Engineer: The surface our binder covers is an exposed strand edge and a neighbouring helix on 3-hydroxyacyl-ACP dehydratase.

The target is: MPELQIFRVDASAVSAQRFDARLTVNAVAPIFAEHFPDYPIVPGACIVGFVTNCIARMKGAHVGTFTISRVAFLEPITPQQKLCLEIDKKPRAQSPDDNYHFRLHHEAINYCRGVIALEGEKA

The starting 76-residue minibinder is: GKKIALYVEDKDGSLSVYLEYDEETEEINLRVSSSEPVSFEETARFMKEQVKKGNFKPVGASKEEAAELAKYFFWR

How do they meet?

Analyst: Every structure and outcome here is computed, not measured. The binder's third strand pairs with the target's strand from F66 to V71. Binder F40 and F73 rest against the target helix around A45 and V48. The target has its own F73, which binder Y72 and F73 both touch.

Engineer: Is the mutant with E27V, S34H and F73M a stronger binder than the start?

Analyst: No, it is predicted to be far weaker, with no reliable bound structure. Valine cannot keep E27's salt bridge to target R113, and methionine removes the ring lying against the target helix. S34 only grazes target T65. The blame can't be divided among the three.

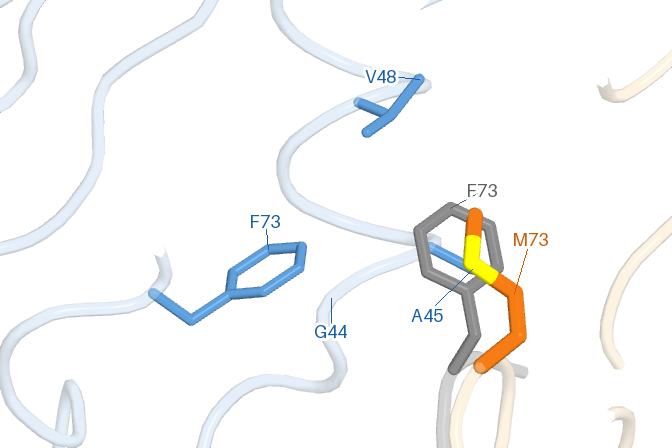
F73M beside target G44, A45, V48 and F73, with the old side chain gray, the new one orange and target residues blue. Dashes in these pictures mark polar contacts in a single prediction; the description keeps to bonds found in a majority of the models.

Engineer: Does I28M cost us anything in binding?

Analyst: Yes, predicted binding drops. Methionine keeps the backbone hydrogen bonds to target R70 and V71 and reaches target F73, but binder F74 leaves target A45. The longer side chain may disturb nearby packing.

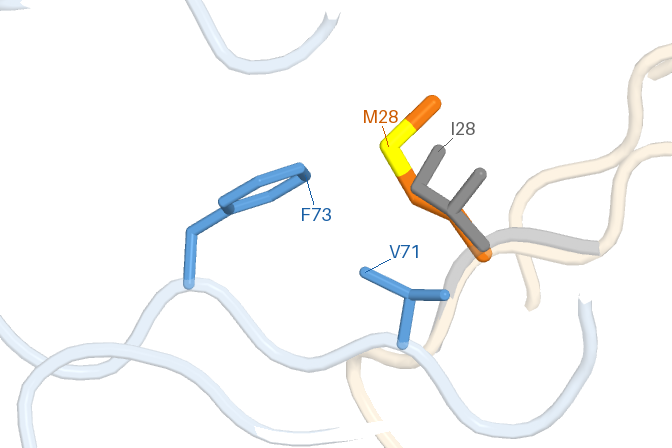
I28M beside target V71 and F73.

Engineer: In what direction, if any, would N29D move binding?

Analyst: It stays put in the prediction. Aspartate, similar in shape, still lies against target S69 and hydrogen-bonds to the backbone of R70. The start remains our working design.

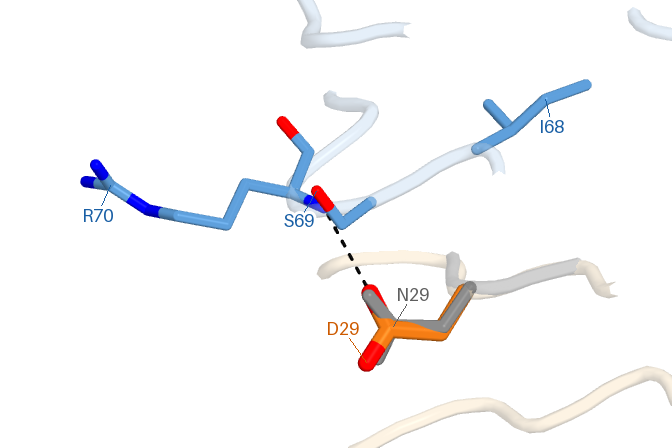
N29D beside target I68, S69 and R70.

Engineer: What happens to affinity with E27Y, V32L and E41Y?

Analyst: Predicted affinity falls. Y41 removes a negative charge near target E3 and touches target P2, I31 and C46, while L32 keeps valine's contacts. But Y27 gives up the salt bridge to target R113, and binder F73 loses target A45, which may outweigh the gains.

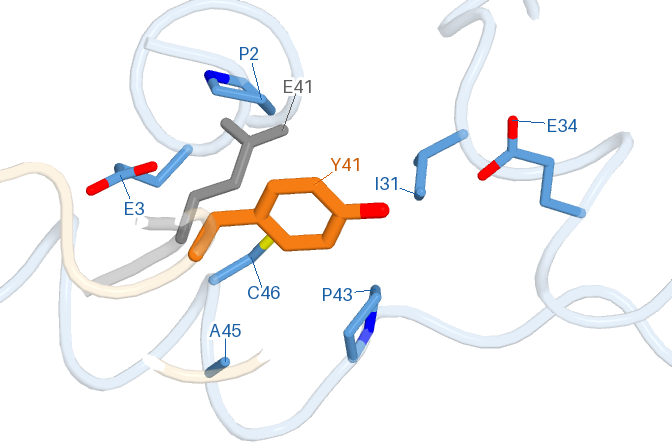
E41Y near target P2, E3, I31 and C46, with the old binder laid onto the new pose.

Engineer: Is the mutant with I28Y, R31N and F73W stronger than the working design?

Analyst: No, it is modelled as weaker. Y28 adds packing against target V71 and F73, but N31 loses the salt bridge to target E119. W73 loses target G44, A45 and V48, perhaps because it is too bulky to sit there.

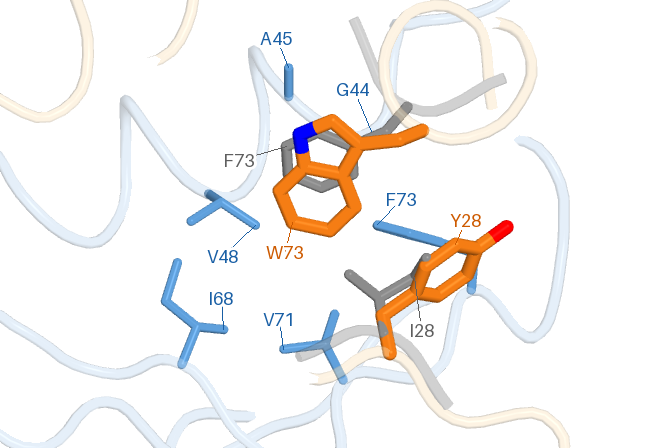
I28Y and F73W beside target G44, A45, V48, V71 and F73.

Engineer: Does F73Y alone cost us anything?

Analyst: Yes, some predicted binding is lost. Tyrosine leaves the target helix and only brushes target F73, which binder Y72 also releases. This largely nonpolar spot seems to have no place for an added hydroxyl.

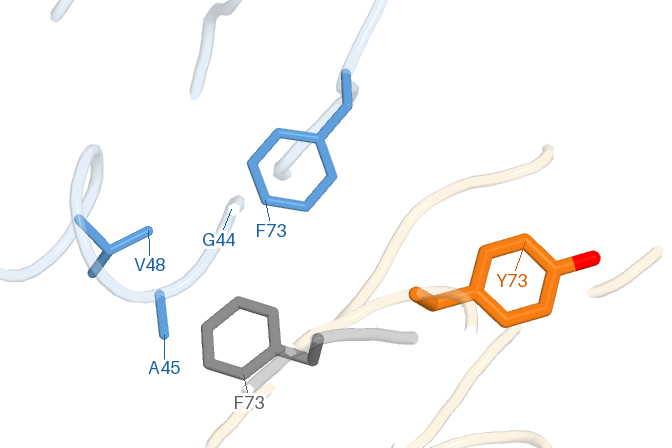
F73Y beside target G44, A45, V48 and F73.

Engineer: Which way, if any, would L30I, E36K and W75Y move binding?

Analyst: Sharply upward in the prediction, so this becomes the working design. I30 and Y75 keep their predecessors' contacts with target I68 and H35 respectively, and K36 only skims target G64. Nearby, binder S34 gains packing and a backbone hydrogen bond with G64, and binder P37 meets target V63. Longer strand pairing may explain the gain, but no single mutation can claim it.

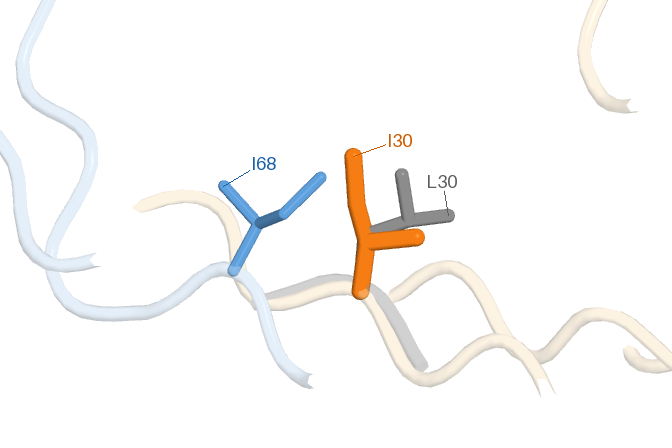
L30I beside target I68.

Engineer: What happens to affinity when R31K is introduced?

Analyst: Computed affinity holds steady, and R31 stays. Lysine rests against target T67 without arginine's hydrogen bond to it or the salt bridge to target E119, so those bonds look dispensable.

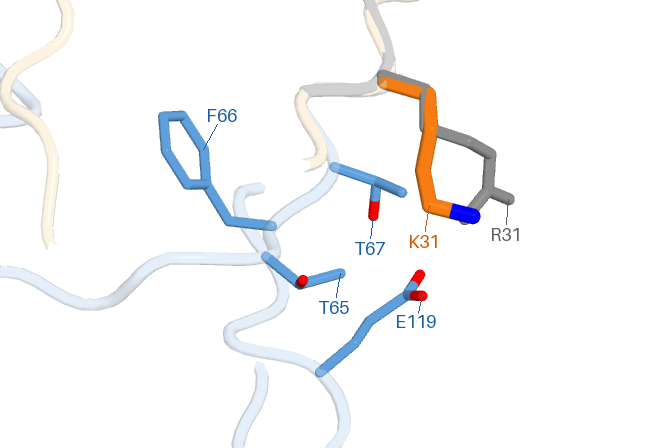
R31K beside target T67 and E119.

Engineer: Is the R76V mutant a stronger binder?

Analyst: No, it is predicted to be much weaker. The terminal arginine makes only glancing contact in the working design, and valine makes nothing steady, so direct contacts don't explain it. The effect may be indirect, since binder S34 loses target G64 and binder P37 loses target H62.

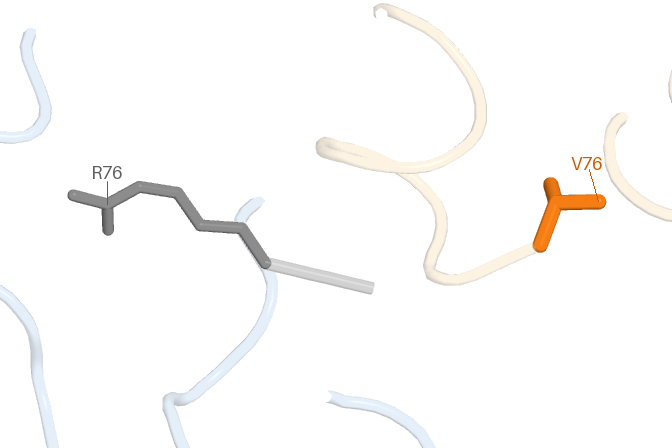
R76V, with the old binder laid onto the new pose and no target residue near enough to draw.

Engineer: Do N29I, R31Y and F40T cost us anything?

Analyst: Yes, predicted binding falls heavily, and the binder can't be placed with confidence. In the working design, F40 reaches from the first helix to target A45, V48, G49, T52, F66 and I68. Small, polar threonine probably can't fill that space, though the two strand mutations may also contribute.

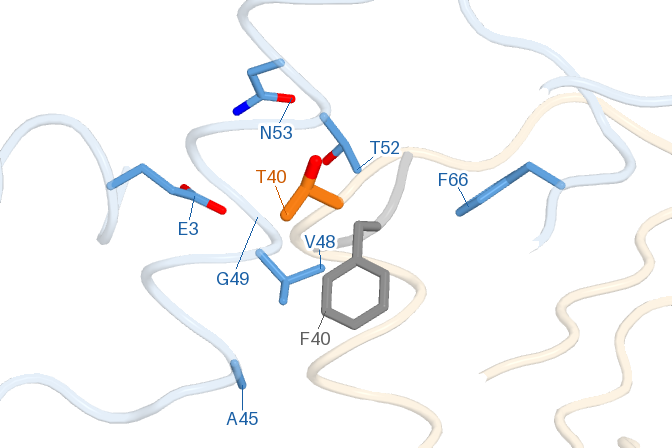
F40T near target A45, V48, G49, T52 and F66, with the mutant laid onto the earlier design's pose.

Engineer: In what direction, if any, would I30K, V32I and F73Y move binding?

Analyst: Steeply downward, by prediction, with no trustworthy pose to inspect. Lysine would put a charge against hydrophobic target I68, and F73Y is already unfavorable alone, but their shares here are unknown.

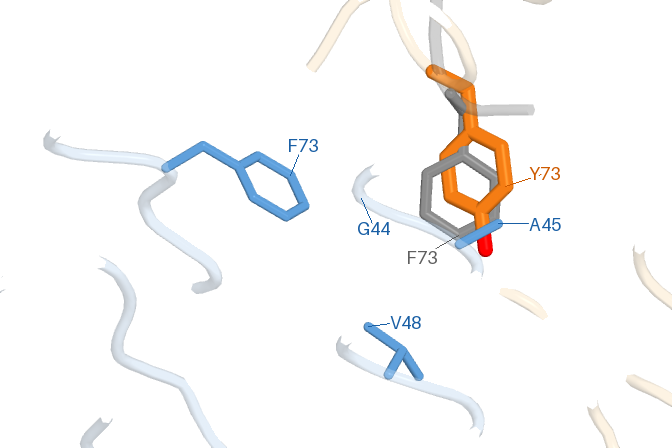
F73Y near target G44, A45, V48 and F73.

Engineer: What happens to affinity with Y72W?

Analyst: Predicted affinity rises, and W72 joins the working design. From the second helix it touches target F73, as tyrosine does. Binder I28 now reaches that ring too, and binder E27 meets target V71. The larger indole may help this end of the interface pack more closely.

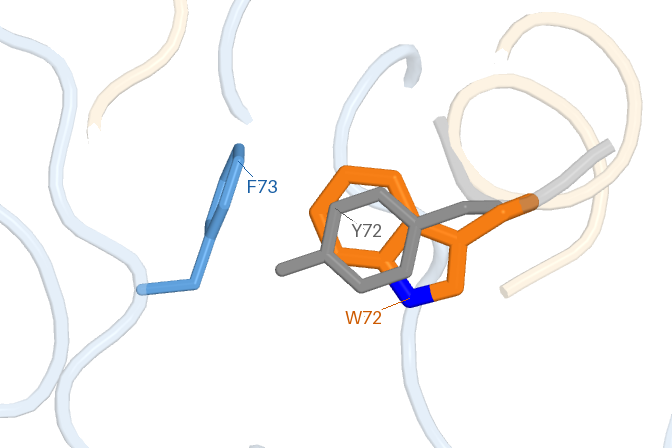
Y72W beside target F73.

Engineer: Is the F73L mutant stronger than that?

Analyst: No, it is modelled as weaker. Leucine keeps the backbone hydrogen bonds to target G44 and A45 but misses V48, and binder W72 loses target F73. Phenylalanine seems to fit better than either smaller or larger replacements.

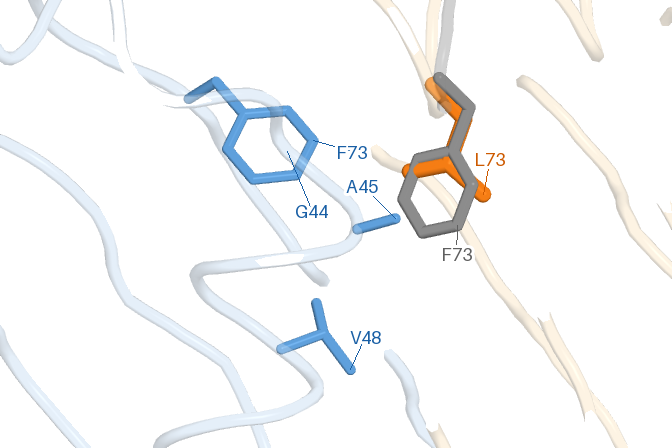
F73L beside target G44, A45, V48 and F73.

Engineer: Does I28L cost us anything?

Analyst: No, predicted binding holds, and I28 stays. Leucine stops packing against target V71 but keeps the backbone bonds and the contact with target F73. Elsewhere, some packing is lost while binder K48 gains a salt bridge to target E3.

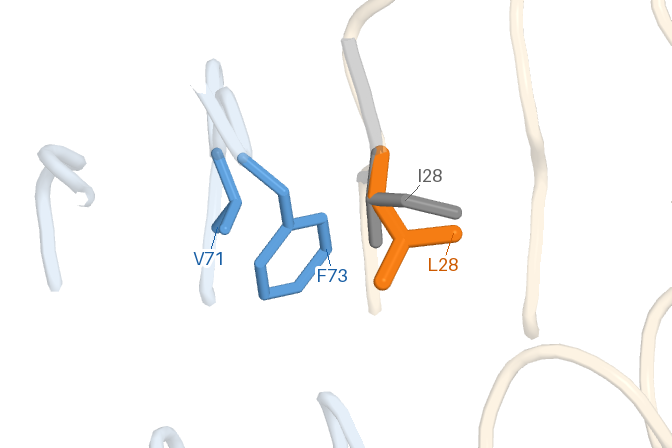
I28L beside target V71 and F73.

Engineer: Which way, if any, would V32I alone move binding?

Analyst: Far downward in the prediction. Isoleucine keeps the backbone bond and packing with target F66, but binder R31 and P37 stop packing against target T67 and V63 respectively. The extra carbon may crowd the strand, though the contacts hardly explain so large a drop.

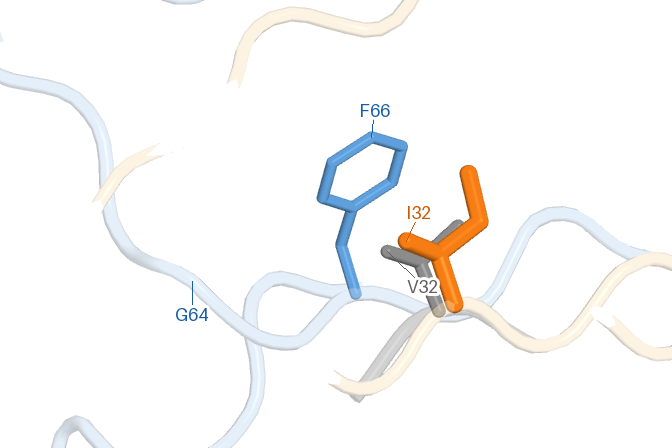
V32I beside target G64 and F66.

Engineer: What happens to affinity when S34L goes in?

Analyst: Computed affinity falls sharply. Leucine still touches target G64 but loses the backbone hydrogen bond, and binder I28 loses its bond to target R70. A bulky residue here may loosen the pairing at both ends.

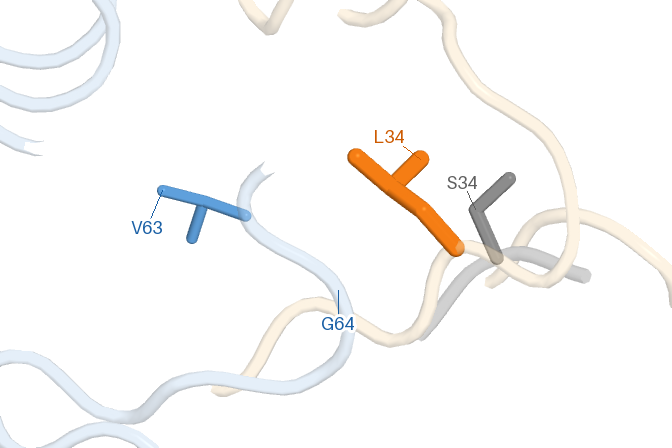
S34L near target V63 and G64, with the old binder laid onto the new pose.

Engineer: Is the mutant with V32L, K36E and F74L stronger?

Analyst: No, it is predicted to be far weaker. L32 retains target F66, E36 has no steady partner, and L74 only grazes target P43 and A45, whereas phenylalanine packs against A45. Binder E27 also loses its salt bridge to target R70. Extra bulk at 32 is again a suspect, but it isn't isolated.

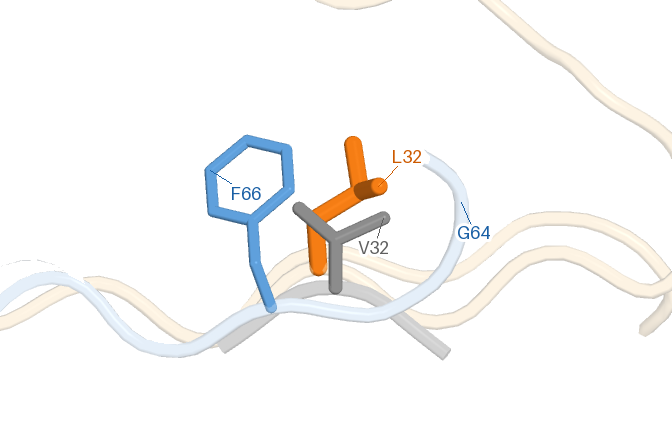
V32L beside target G64 and F66.

Engineer: Does E27Y alone cost us anything?

Analyst: Yes, predicted binding declines. Tyrosine lies against target R70 and A72 but cannot make glutamate's salt bridges to R70 and R113. That positive patch probably prefers an acidic partner.

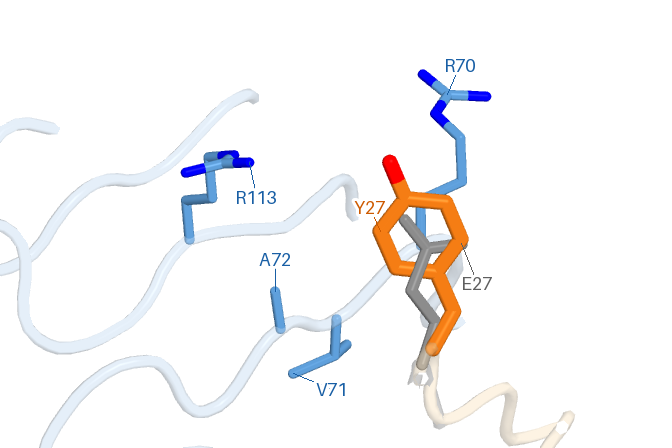
E27Y beside target R70, V71, A72 and R113.

Engineer: In what direction, if any, would P37Q move binding?

Analyst: Downward, as modelled. In this binder loop, glutamine adds a hydrogen bond to the backbone of target H62 but loses target V63. Proline's packing and rigidity may be worth more than that bond.

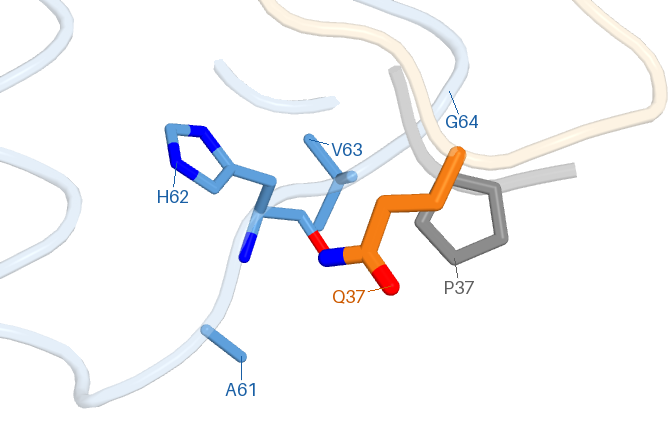
P37Q beside target H62, V63 and G64.

Engineer: Which design is best overall?

Analyst: The one carrying L30I, E36K, Y72W and W75Y. It is predicted to bind far better than the start, with a confidently modelled interface.

Its sequence is: GKKIALYVEDKDGSLSVYLEYDEETEEINIRVSSSKPVSFEETARFMKEQVKKGNFKPVGASKEEAAELAKWFFYR

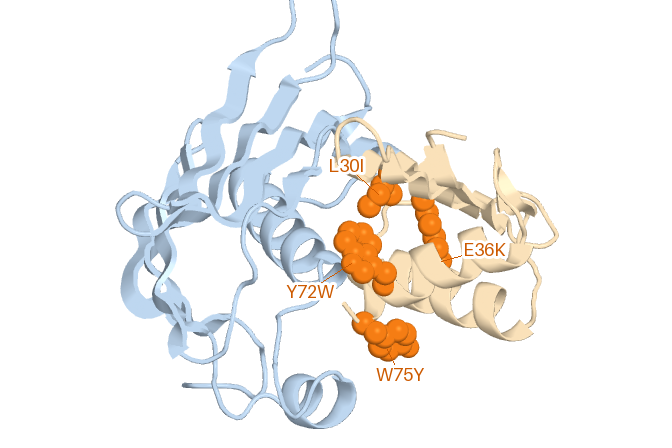
The final complex, with the target pale blue, the binder pale orange and side chains that differ from the start as orange spheres.

Engineer: So what does this target want from a binder?

Analyst: The predictions favor backbone pairing along the target from V63 to V71. On the binder, that goes with acidic E27 facing the target's arginines, isoleucine or leucine at 28, a hydrophobic residue at 30, compact V32, small S34 and proline at 37. Positions 29 and 31 tolerate the conservative swaps tried.

They also favor aromatic side chains beside that strand: binder F40 between the target's helix and strand, binder F73 against that helix, and W72 on the target's F73. I30, K36 and Y75 are supported as a set. They disfavor added bulk at binder 32 or 34, methionine at 28, tyrosine at 27, valine in place of the terminal arginine, and every replacement tried for binder F73.